# Reshaping an antibody Fv against a bacterial nitrogen regulator

The target is nitrogen regulatory protein P-II.

Target sequence: MRMITAIIRPHKYDELRDALVALGIEGITKTQVAGFGRQRGQTEIYRGREYEVTDVPKLRIDVAVPSGMVDKALAEIEKVTHTGKIGDGKIFVTPLERVIRIRTGEQNENALD

Starting antibody Fv, VH then VL: VH: QVQLKESGPGLVAPSQSLSITCTVSGFSLDTQPYNWVRQPPGKGLEWLGMIDTDGRTAYNSALKSRLSISKDNSKSQVFLKMNSLHTDDTARYYCARKYLSGLEYWGQGTTLTVSS VL: DIQMTQSPASLSASVGETVTITCRASGNVYNTVAWYQQKQGKSPQLLVYYNTVLADGVPSRFSGSGSGTQYSLKINSLQPEDFGSYYCQHTLSTPYTFGGGTKLEIK

Predicted complex (target, then binder):
């Protein structure tokens, strides 16, 4: 069992959601975040001076997947979200010790299907 | 349609330098890493090095003192330079575009013979 | 650097048989393993990436499996067009080392 966390460009979300649903992954958590990194923000002019905007809106996408789905999910997320430009984000993979479906009490991989 | 095509000198004397050009069509060089791989006659594949989208390079540890990889995004070209050639450097040299965790697109390769 | 130890070095099998080629990594590669087929006189072709994901156009009789340091390529119902050489590679971190290769010969 793994948690896959992807920090992505916001405009990629709809395509990513559809791709993950097509793989059978329907539990998607979306969080609005801001990122700072190498993608230097837009330059803005205010009162005749240039300013850099360094924080950029991103989306954090969390999906918990069974171990047998991890390879396919990672490949699909990278495929959909990739542009090759600075600011594409990152994918983090974290092991999950326990998963519990709140409604039913189902445990671990039974809670992910 | 993506195509990669290697061009090089064919025959070079020992101790001289190799320069091979990979010409890429169908993709921009700033969207994916490019790799160099060689194959001596009758032997396996050997990874030589790569250049990332931002121009960072990495090299085969045993060969890194003799290797240089660069690119010209405006010409859609990736370059391999190898110094101090030995007869053991005789091989077919490939460029390949990395996609996700694999080398998805390969050129046809170009043969280098290092001979007195 | 992570080394890939591929076995067997050569393999003979009949059409219709199932064969398995293995690669052992000298350290955990986190499923970042690719498999290539190379026919005589041709460039390598990607079969599998991310350990288990088939490249476009690859028949479903090919499958990758494994985790940690142990990985395998399986070819079910071997066909005449499957003969050639096979290579594994890890792409966890540079250098992206290849296995030594397996020559698959059809009886």
């Amino acid at each position: 069992m793994r948690m896959i966390t992807a920090i992505i460009r916001p405009h990629k979300y709809d395509e990513l959601r559809d791709a993950l649903v097509a793989l059978g992954i329907e539990g998607i958590t979306k969080t609005q975040v801001a990122g700072f990194g190498r993608q230097r923000g837009q330059t803005e002019i205010y009162r005749g001076r240039e300013y850099e905007v360094t924080d950029v809106p991103k989306l954090r996408i969390d999906v918990a997947v069974p171990s047998g789905m991890v390879d396919k999910a990672l490949a699909e997320i990278e495929k959909v979200t990739h542009t090759g430009k600075i600011g594409d984000g990152k994918i983090f993979v974290t092991p999950l010790e326990r998963v519990i479906r709140i409604r039913t009490g189902e445990q671990n991989e039974n809670a992910l299907d | 349609q993506v195509q990669l095509k290697e061009s090089g000198p064919g025959l070079v004397a020992p101790s001289q330098s190799l320069s091979i050009t990979c010409t890429v069509s169908g993709f921009s060089l700033d969207t994916q890493p490019y790799n160099w791989v060689r194959q001596p006659p009758g032997k396996g594949l050997e990874w030589l090095g790569m250049i990332d989208t931002d121009g960072r390079t990495a090299y085969n540890s045993a060969l890194k003192s003799r290797l240089s990889i660069s690119k010209d995004n405006s010409k859609s070209q990736v370059f391999l330079k190898m110094n101090s050639l030995h007869t053991d450097d005789t091989a077919r040299y490939y460029c390949a575009r990395k996609y996700l965790s694999g080398l998805e697109y390969w050129g046809q390769g170009t043969t280098l013979t290092v001979s007195s | 650097d992570i080394q890939m130890t591929q076995s067997p070095a050569s393999l003979s099998a009949s059409v219709g048989e199932t064969v398995t080629i293995t690669c052992r990594a000298s350290g955990n590669v986190y499923n970042t393993v690719a498999w290539y087929q190379q026919k005589q006189g041709k460039s390598p072709q990607l079969l599998v990436y991310y350990n288990t994901v088939l490249a476009d156009g690859v028949p479903s009789r090919f499958s990758g499996s494994g985790s940690g340091t142990q990985y395998s390529l399986k070819i079910n119902s071997l066909q005449p067009e499957d003969f050639g050489s096979y290579y594994c590679q890890h792409t966890l971190s540079t250098p992206y080392t290849f296995g030594g290769g397996t020559k698959l010969e059809i009886k």

Every structure and every effect on binding described here is computed, not measured. Residues are numbered sequentially along each chain; binder residues are marked VH or VL.

## VH Gln32Trp with VL Val53Arg

This pair of substitutions is a predicted loss for binding, so the starting design remains the baseline. VH Gln32, in CDR-H1, hydrogen-bonds to target His82 and lies against it. VL Val53, in CDR-L2, nestles against target Asp71, Lys72 and Ala75. The model cannot place either new side chain dependably, so their new contacts are unknown. A likely factor is that Arg swaps a compact nonpolar side chain for a long charged one, with a like charge nearby on Lys72. The two effects cannot be separated.

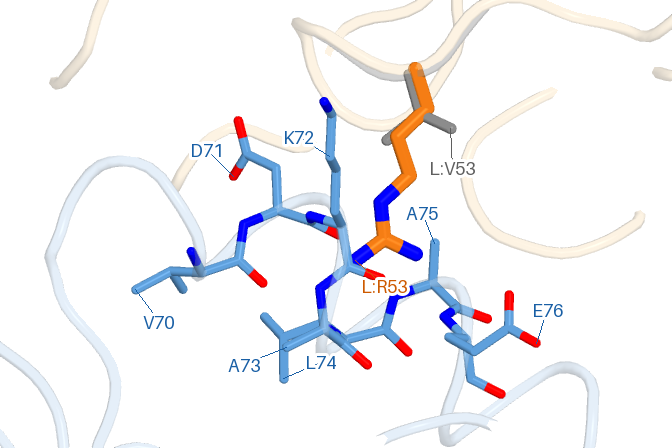
VL Val53Arg laid onto the earlier design's pose, old side chain gray, new one orange, and target residues Val70 to Glu76 blue. In every panel, a dashed line is a polar contact in that particular model; only those that persist from model to model count as bonds in the text.

## VH Thr31Asn

Entry for VH Thr31Asn: relative to the baseline, predicted binding deteriorates, and the substitution is dropped. VH Thr31 sits in CDR-H1, where its backbone hydrogen-bonds to target His82. Asn also has a backbone, so that bond is not ruled out in principle, but the mutant's pose is too uncertain to show whether it survives. Perhaps the bulkier, more polar side chain disturbs the loop; the contacts alone do not settle it.

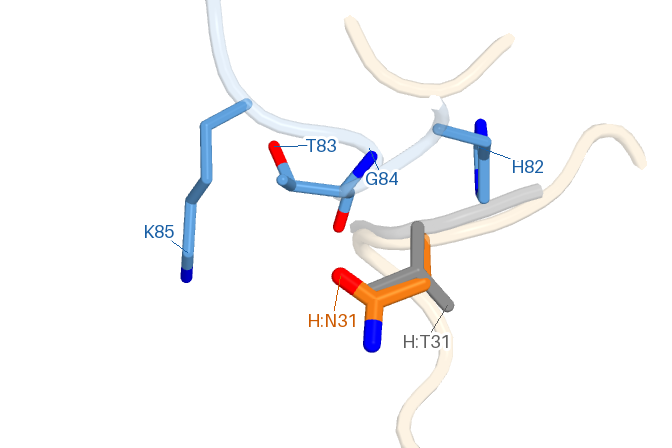
VH Thr31Asn beside target residues His82, Thr83, Gly84 and Lys85.

## VH Asp30Phe with VL Tyr50Asp

Here's my read on VH Asp30Phe with VL Tyr50Asp: probably a loss in affinity, by the model's reckoning, and the baseline stands. In CDR-H1, VH Asp30 forms a salt bridge with target Lys85. In CDR-L2, VL Tyr50 covers target Ala75 and hydrogen-bonds to Glu78. The replacements have no trustworthy placement. Charge offers a plausible reason: Phe cannot pair with Lys85, while Asp at VL position 50 brings a negative charge towards Glu78. How much each substitution contributes is unresolved.

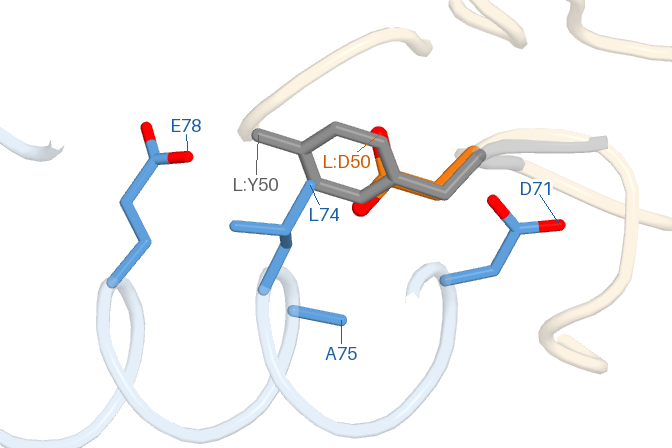
VL Tyr50Asp laid onto the earlier design's pose, with target residues Asp71, Leu74, Ala75 and Glu78.

## VH Asp30Ser with VL Asn51Asp

Together, these substitutions leave the antibody a weaker binder, according to the prediction, and neither is kept. VH Asp30 again starts from its salt bridge with target Lys85; VL Asn51, in CDR-L2, starts from a hydrogen bond to target Asp71. The mutant's contacts cannot be read with confidence. The likely trouble is electrostatic: Ser has no charge to offer Lys85, and Asp51 would face another acid in Asp71. The pairing hides which matters more.

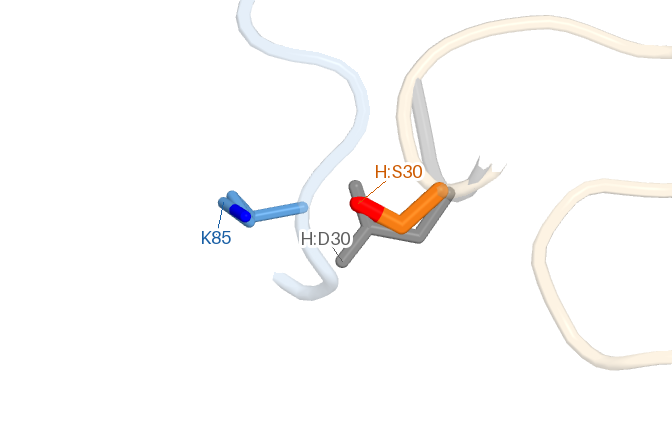
VH Asp30Ser laid onto the earlier design's pose, with target residue Lys85.

## VH Leu100Trp with VL Tyr50Lys

This double mutant is a predicted loss for binding and leaves the baseline untouched. VH Leu100, in CDR-H3, rests against target Glu78, the same helical residue that VL Tyr50 hydrogen-bonds to while covering Ala75. Neither new side chain settles into a reliable position. Lys could in principle attract Glu78, so charge does not explain the result. Trp's much greater bulk may be hard to fit where Leu sat, though that remains a guess while the two changes are tied together.

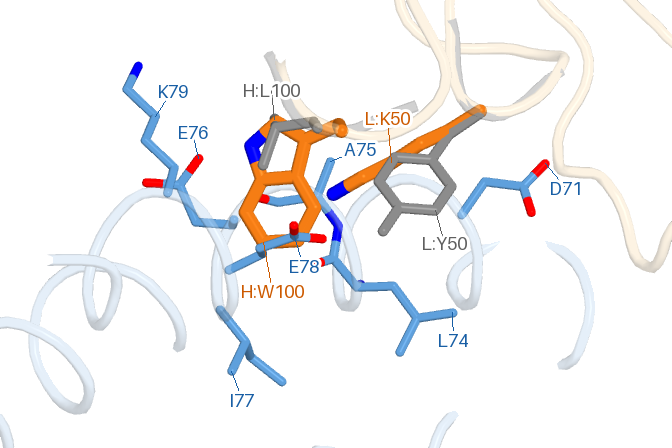
VH Leu100Trp and VL Tyr50Lys laid onto the earlier design's pose, with target residues Asp71 and Leu74 to Lys79.

## VH Tyr99Glu with VH Leu100Tyr

Entry for VH Tyr99Glu with VH Leu100Tyr: relative to the baseline, binding is predicted to deteriorate, so both are set aside. These neighbors sit in CDR-H3. Tyr99 makes only marginal contact with target Lys79, while Leu100 lies against Glu78. What replaces those contacts is unclear. A Glu near Lys79 looks favorable on charge alone, so the loss may instead reflect giving up Tyr99's aromatic ring or Leu100's nonpolar side chain. The combination cannot say which.

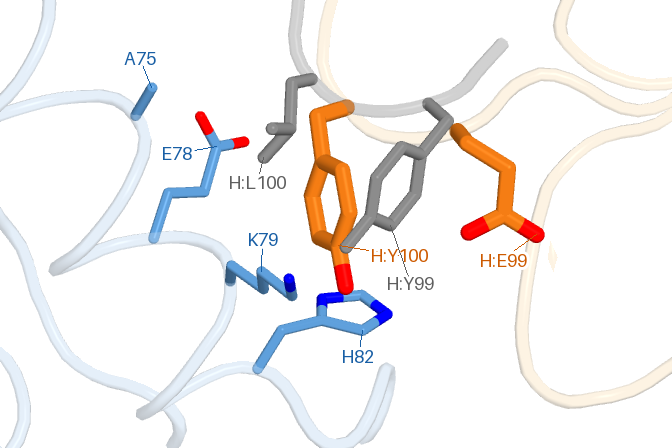
VH Tyr99Glu and VH Leu100Tyr near target residues Ala75, Glu78, Lys79 and His82.

## VH Asp30Ser with VH Leu100Tyr

Here's my read on VH Asp30Ser with VH Leu100Tyr: probably a loss in affinity, as modelled. The baseline does not move. Both substitutions have appeared before with other partners. Here they put at risk the salt bridge from VH Asp30 to target Lys85 and the packing of VH Leu100 on target Glu78, and the model gives no dependable replacement for either. Ser's missing charge is a reasonable suspect, but Tyr100 changes at the same time and may share the blame.

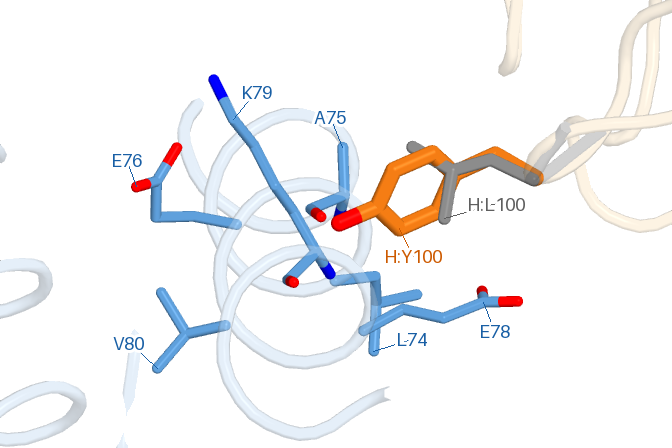
VH Leu100Tyr laid onto the earlier design's pose, with target residues Leu74, Ala75, Glu76, Glu78, Lys79 and Val80.

## VH Gln32Glu with VH Thr53Asn

These two substitutions leave the antibody a stronger binder, by prediction, and both enter the new baseline. In CDR-H1, Glu32 keeps what Gln32 had: a hydrogen bond to target His82 and packing against it. In CDR-H2, Thr53 only grazes target Gly84, whereas the Asn53 side chain hydrogen-bonds to that glycine's backbone. Asn's longer, amide-bearing side chain plausibly makes this new bond possible. It is the visible gain, but Glu32 may contribute too, since the two are not tested apart.

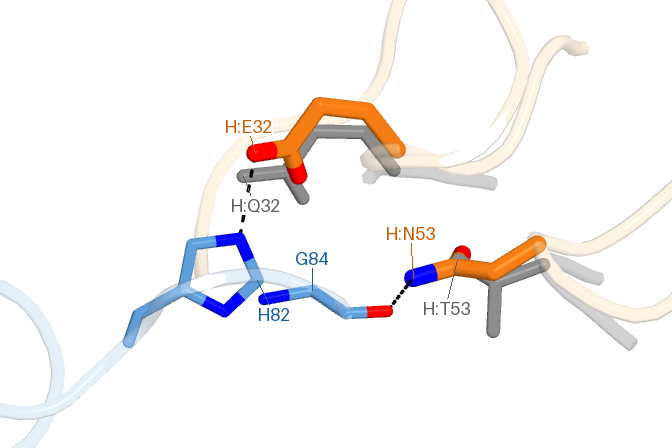
VH Gln32Glu and VH Thr53Asn beside target residues His82 and Gly84.

## VH Asp30Pro with VL Tyr50Arg

This pair is a predicted loss for binding, and the baseline keeps Asp30 and Tyr50. Here the new contacts can be read. VL Arg50 does well locally, forming a salt bridge with target Glu78 and packing on Asp71, Leu74 and Ala75; VL Tyr49 and Thr52 also gain packing. On the VH side, Pro30 holds no lasting contact with the target, so the Lys85 salt bridge is gone, as is the Thr31 backbone hydrogen bond to His82. The losses in CDR-H1 probably outweigh the gains in VL.

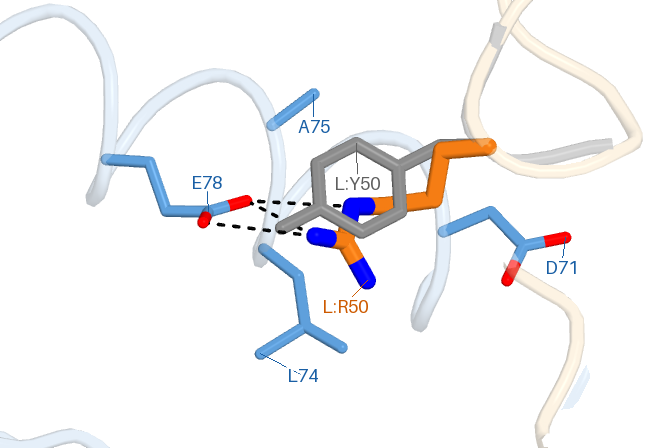
VL Tyr50Arg beside target residues Asp71, Leu74, Ala75 and Glu78.

## VH Asp52Trp

Entry for VH Asp52Trp: relative to the baseline, predicted binding persists essentially unchanged, and the substitution is not carried forward. VH Asp52 belongs to CDR-H2 but has no stable contact with the target, and neither does Trp52. Exchanging a small acid for a large aromatic is a drastic change in chemistry, yet with no target partner on either side of it, little effect is a reasonable result.

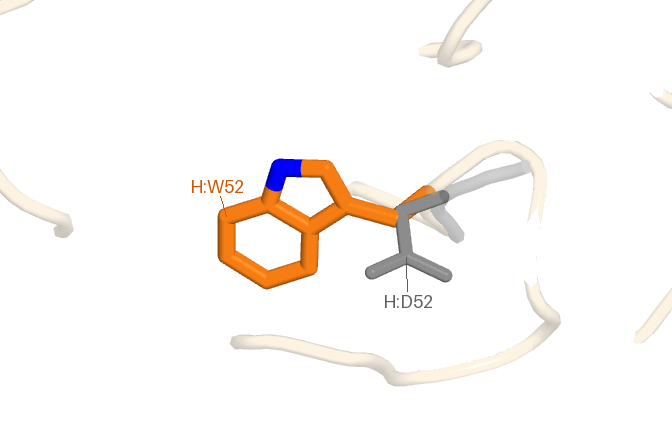
VH Asp52Trp, with no target residue close enough to be drawn.

## VH Leu100Met with VL Tyr50Phe

Here's my read on VH Leu100Met with VL Tyr50Phe: probably a large loss in affinity, on the computed ranking, so the baseline holds. In this baseline VH Leu100 packs on both Glu78 and Lys79 of the target, and VL Tyr50 still covers Ala75 and hydrogen-bonds to Glu78. The mutant's pose is not dependable. These are conservative exchanges, which makes the size of the drop striking. Phe lacks Tyr's hydroxyl and so cannot hydrogen-bond to Glu78 through its side chain, a likely part of the cost, though Met100 is not exonerated.

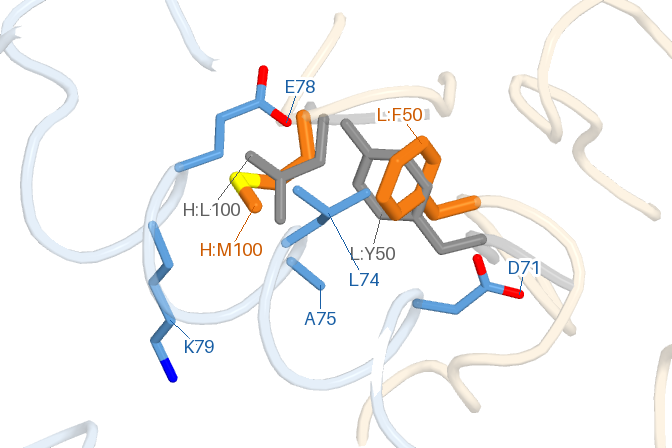
VH Leu100Met and VL Tyr50Phe near target residues Asp71, Leu74, Ala75, Glu78 and Lys79.

## VH Tyr99His

On its own, VH Tyr99His leaves the antibody a much weaker binder, the model predicts, and Tyr99 stays in the baseline. That is a large effect for a CDR-H3 residue that merely brushes target Lys79 and His82. Its few contacts do not account for the drop, and the position of His99 is uncertain. One possibility is that the larger aromatic side chain of Tyr supports the loop in a way that His does not.

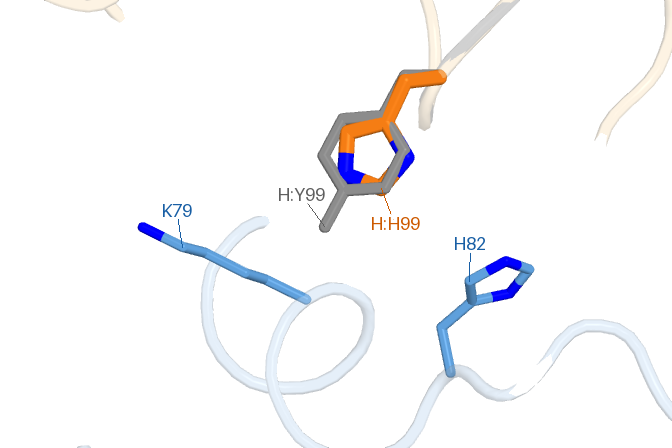
VH Tyr99His beside target residues Lys79 and His82.

## VL Thr52Ser

This lone substitution is a predicted gain for binding, and Ser52 joins the baseline. VL position 52, in CDR-L2, hydrogen-bonds to target Asp71 both before and after the change. Ser keeps the hydroxyl and sheds a methyl group, so the smaller side chain may let the surroundings settle more closely. Consistent with that, VL Tyr49 now packs on target Ala75.

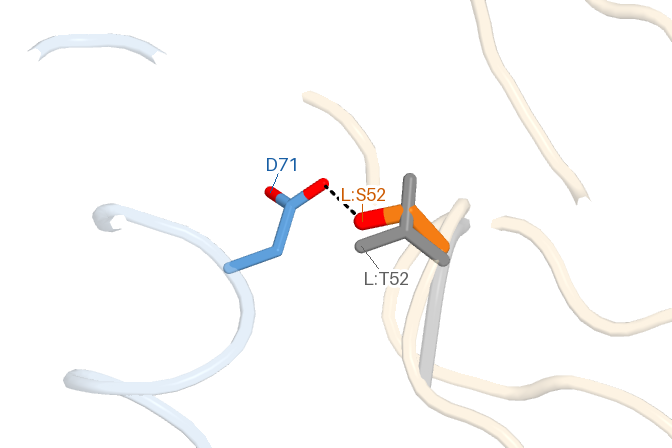
VL Thr52Ser beside target residue Asp71.

## VH Arg56Gln with VL Tyr49Val

Entry for VH Arg56Gln with VL Tyr49Val: relative to the baseline, predicted binding improves, and both are carried forward. VH position 56, in CDR-H2, has no lasting target contact as Arg or as Gln. VL position 49, in the framework beside CDR-L2, gives up its packing on target Ala75 when Tyr becomes Val. Meanwhile VL Tyr50 adds packing on Glu78 to its existing contacts. Perhaps the smaller Val gives Tyr50 room, but the contacts explain the gain only in part, and neither substitution can claim it alone.

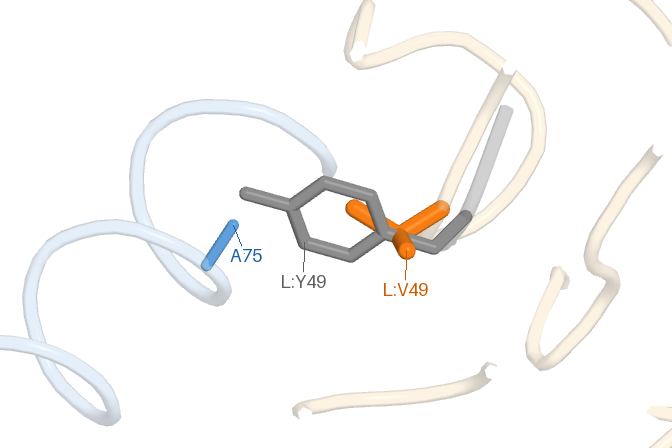
VL Tyr49Val beside target residue Ala75.

## VH Thr31His with VL Asn51Pro

Here's my read on VH Thr31His with VL Asn51Pro: probably a large loss in affinity, again as predicted, and neither is adopted. VH Thr31 contributes its backbone hydrogen bond to target His82, and VL Asn51 its hydrogen bond to target Asp71. The model offers no firm placement for His31 or Pro51. Pro has no polar side chain with which to replace Asn, a plausible source of trouble, but the share due to His31 is unknown.

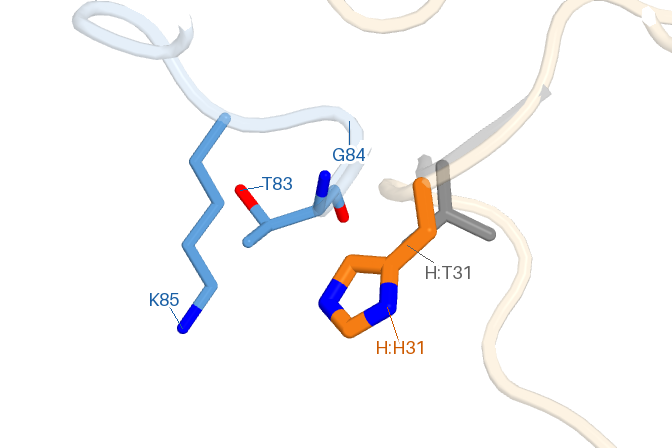
VH Thr31His near target residues Thr83, Gly84 and Lys85.

## The final design

The best design is therefore the baseline carrying VH Gln32Glu, Thr53Asn and Arg56Gln with VL Tyr49Val and Thr52Ser. It is predicted to bind far better than the starting antibody, with moderate confidence in its interface.

Final antibody Fv, VH then VL: VH: QVQLKESGPGLVAPSQSLSITCTVSGFSLDTEPYNWVRQPPGKGLEWLGMIDNDGQTAYNSALKSRLSISKDNSKSQVFLKMNSLHTDDTARYYCARKYLSGLEYWGQGTTLTVSS VL: DIQMTQSPASLSASVGETVTITCRASGNVYNTVAWYQQKQGKSPQLLVVYNSVLADGVPSRFSGSGSGTQYSLKINSLQPEDFGSYYCQHTLSTPYTFGGGTKLEIK

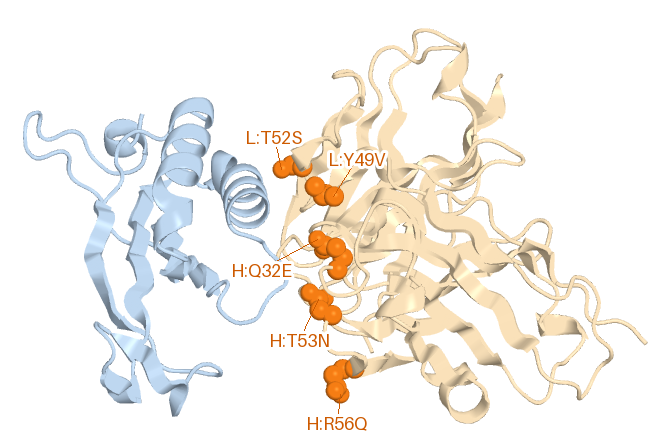
The whole final complex, target pale blue and binder pale orange, with side chains that differ from the start as orange spheres.

## What this target wants from a binder

The predictions favor a binder that grips two neighboring surfaces: the helical stretch from Asp71 to Lys79, and the loop from His82 to Lys85.

At the loop, VH position 30 favors an acid to pair with Lys85; Phe, Ser and Pro all appear in losing mutants, though never alone. VH position 31 favors Thr, whose backbone bonds to His82; Asn loses by itself. Position 32 suits a polar side chain that can hydrogen-bond to His82, either Gln or Glu, and position 53 suits Asn, which reaches the backbone of Gly84.

At the helix, VL position 50 favors Tyr, which combines an aromatic surface with a hydrogen bond to Glu78. Asp, Lys, Arg and Phe all sit in losing pairs, even though Arg makes good local contacts. VL positions 51 and 52 favor small, neutral polar side chains facing Asp71: Asn, and Ser over Thr. VL Val53 looks best left small and nonpolar. In CDR-H3, Leu100 seems hard to replace, with Trp, Tyr and Met all in losing company, and Tyr99 should stay, although its contacts do not show why.

What to avoid is adding acid near Asp71 and Glu78, giving up the charge that meets Lys85, and putting bulk in place of Leu100. Positions without direct contact, such as VH 52 and 56, appear more tolerant, but only Asp52Trp was tested alone.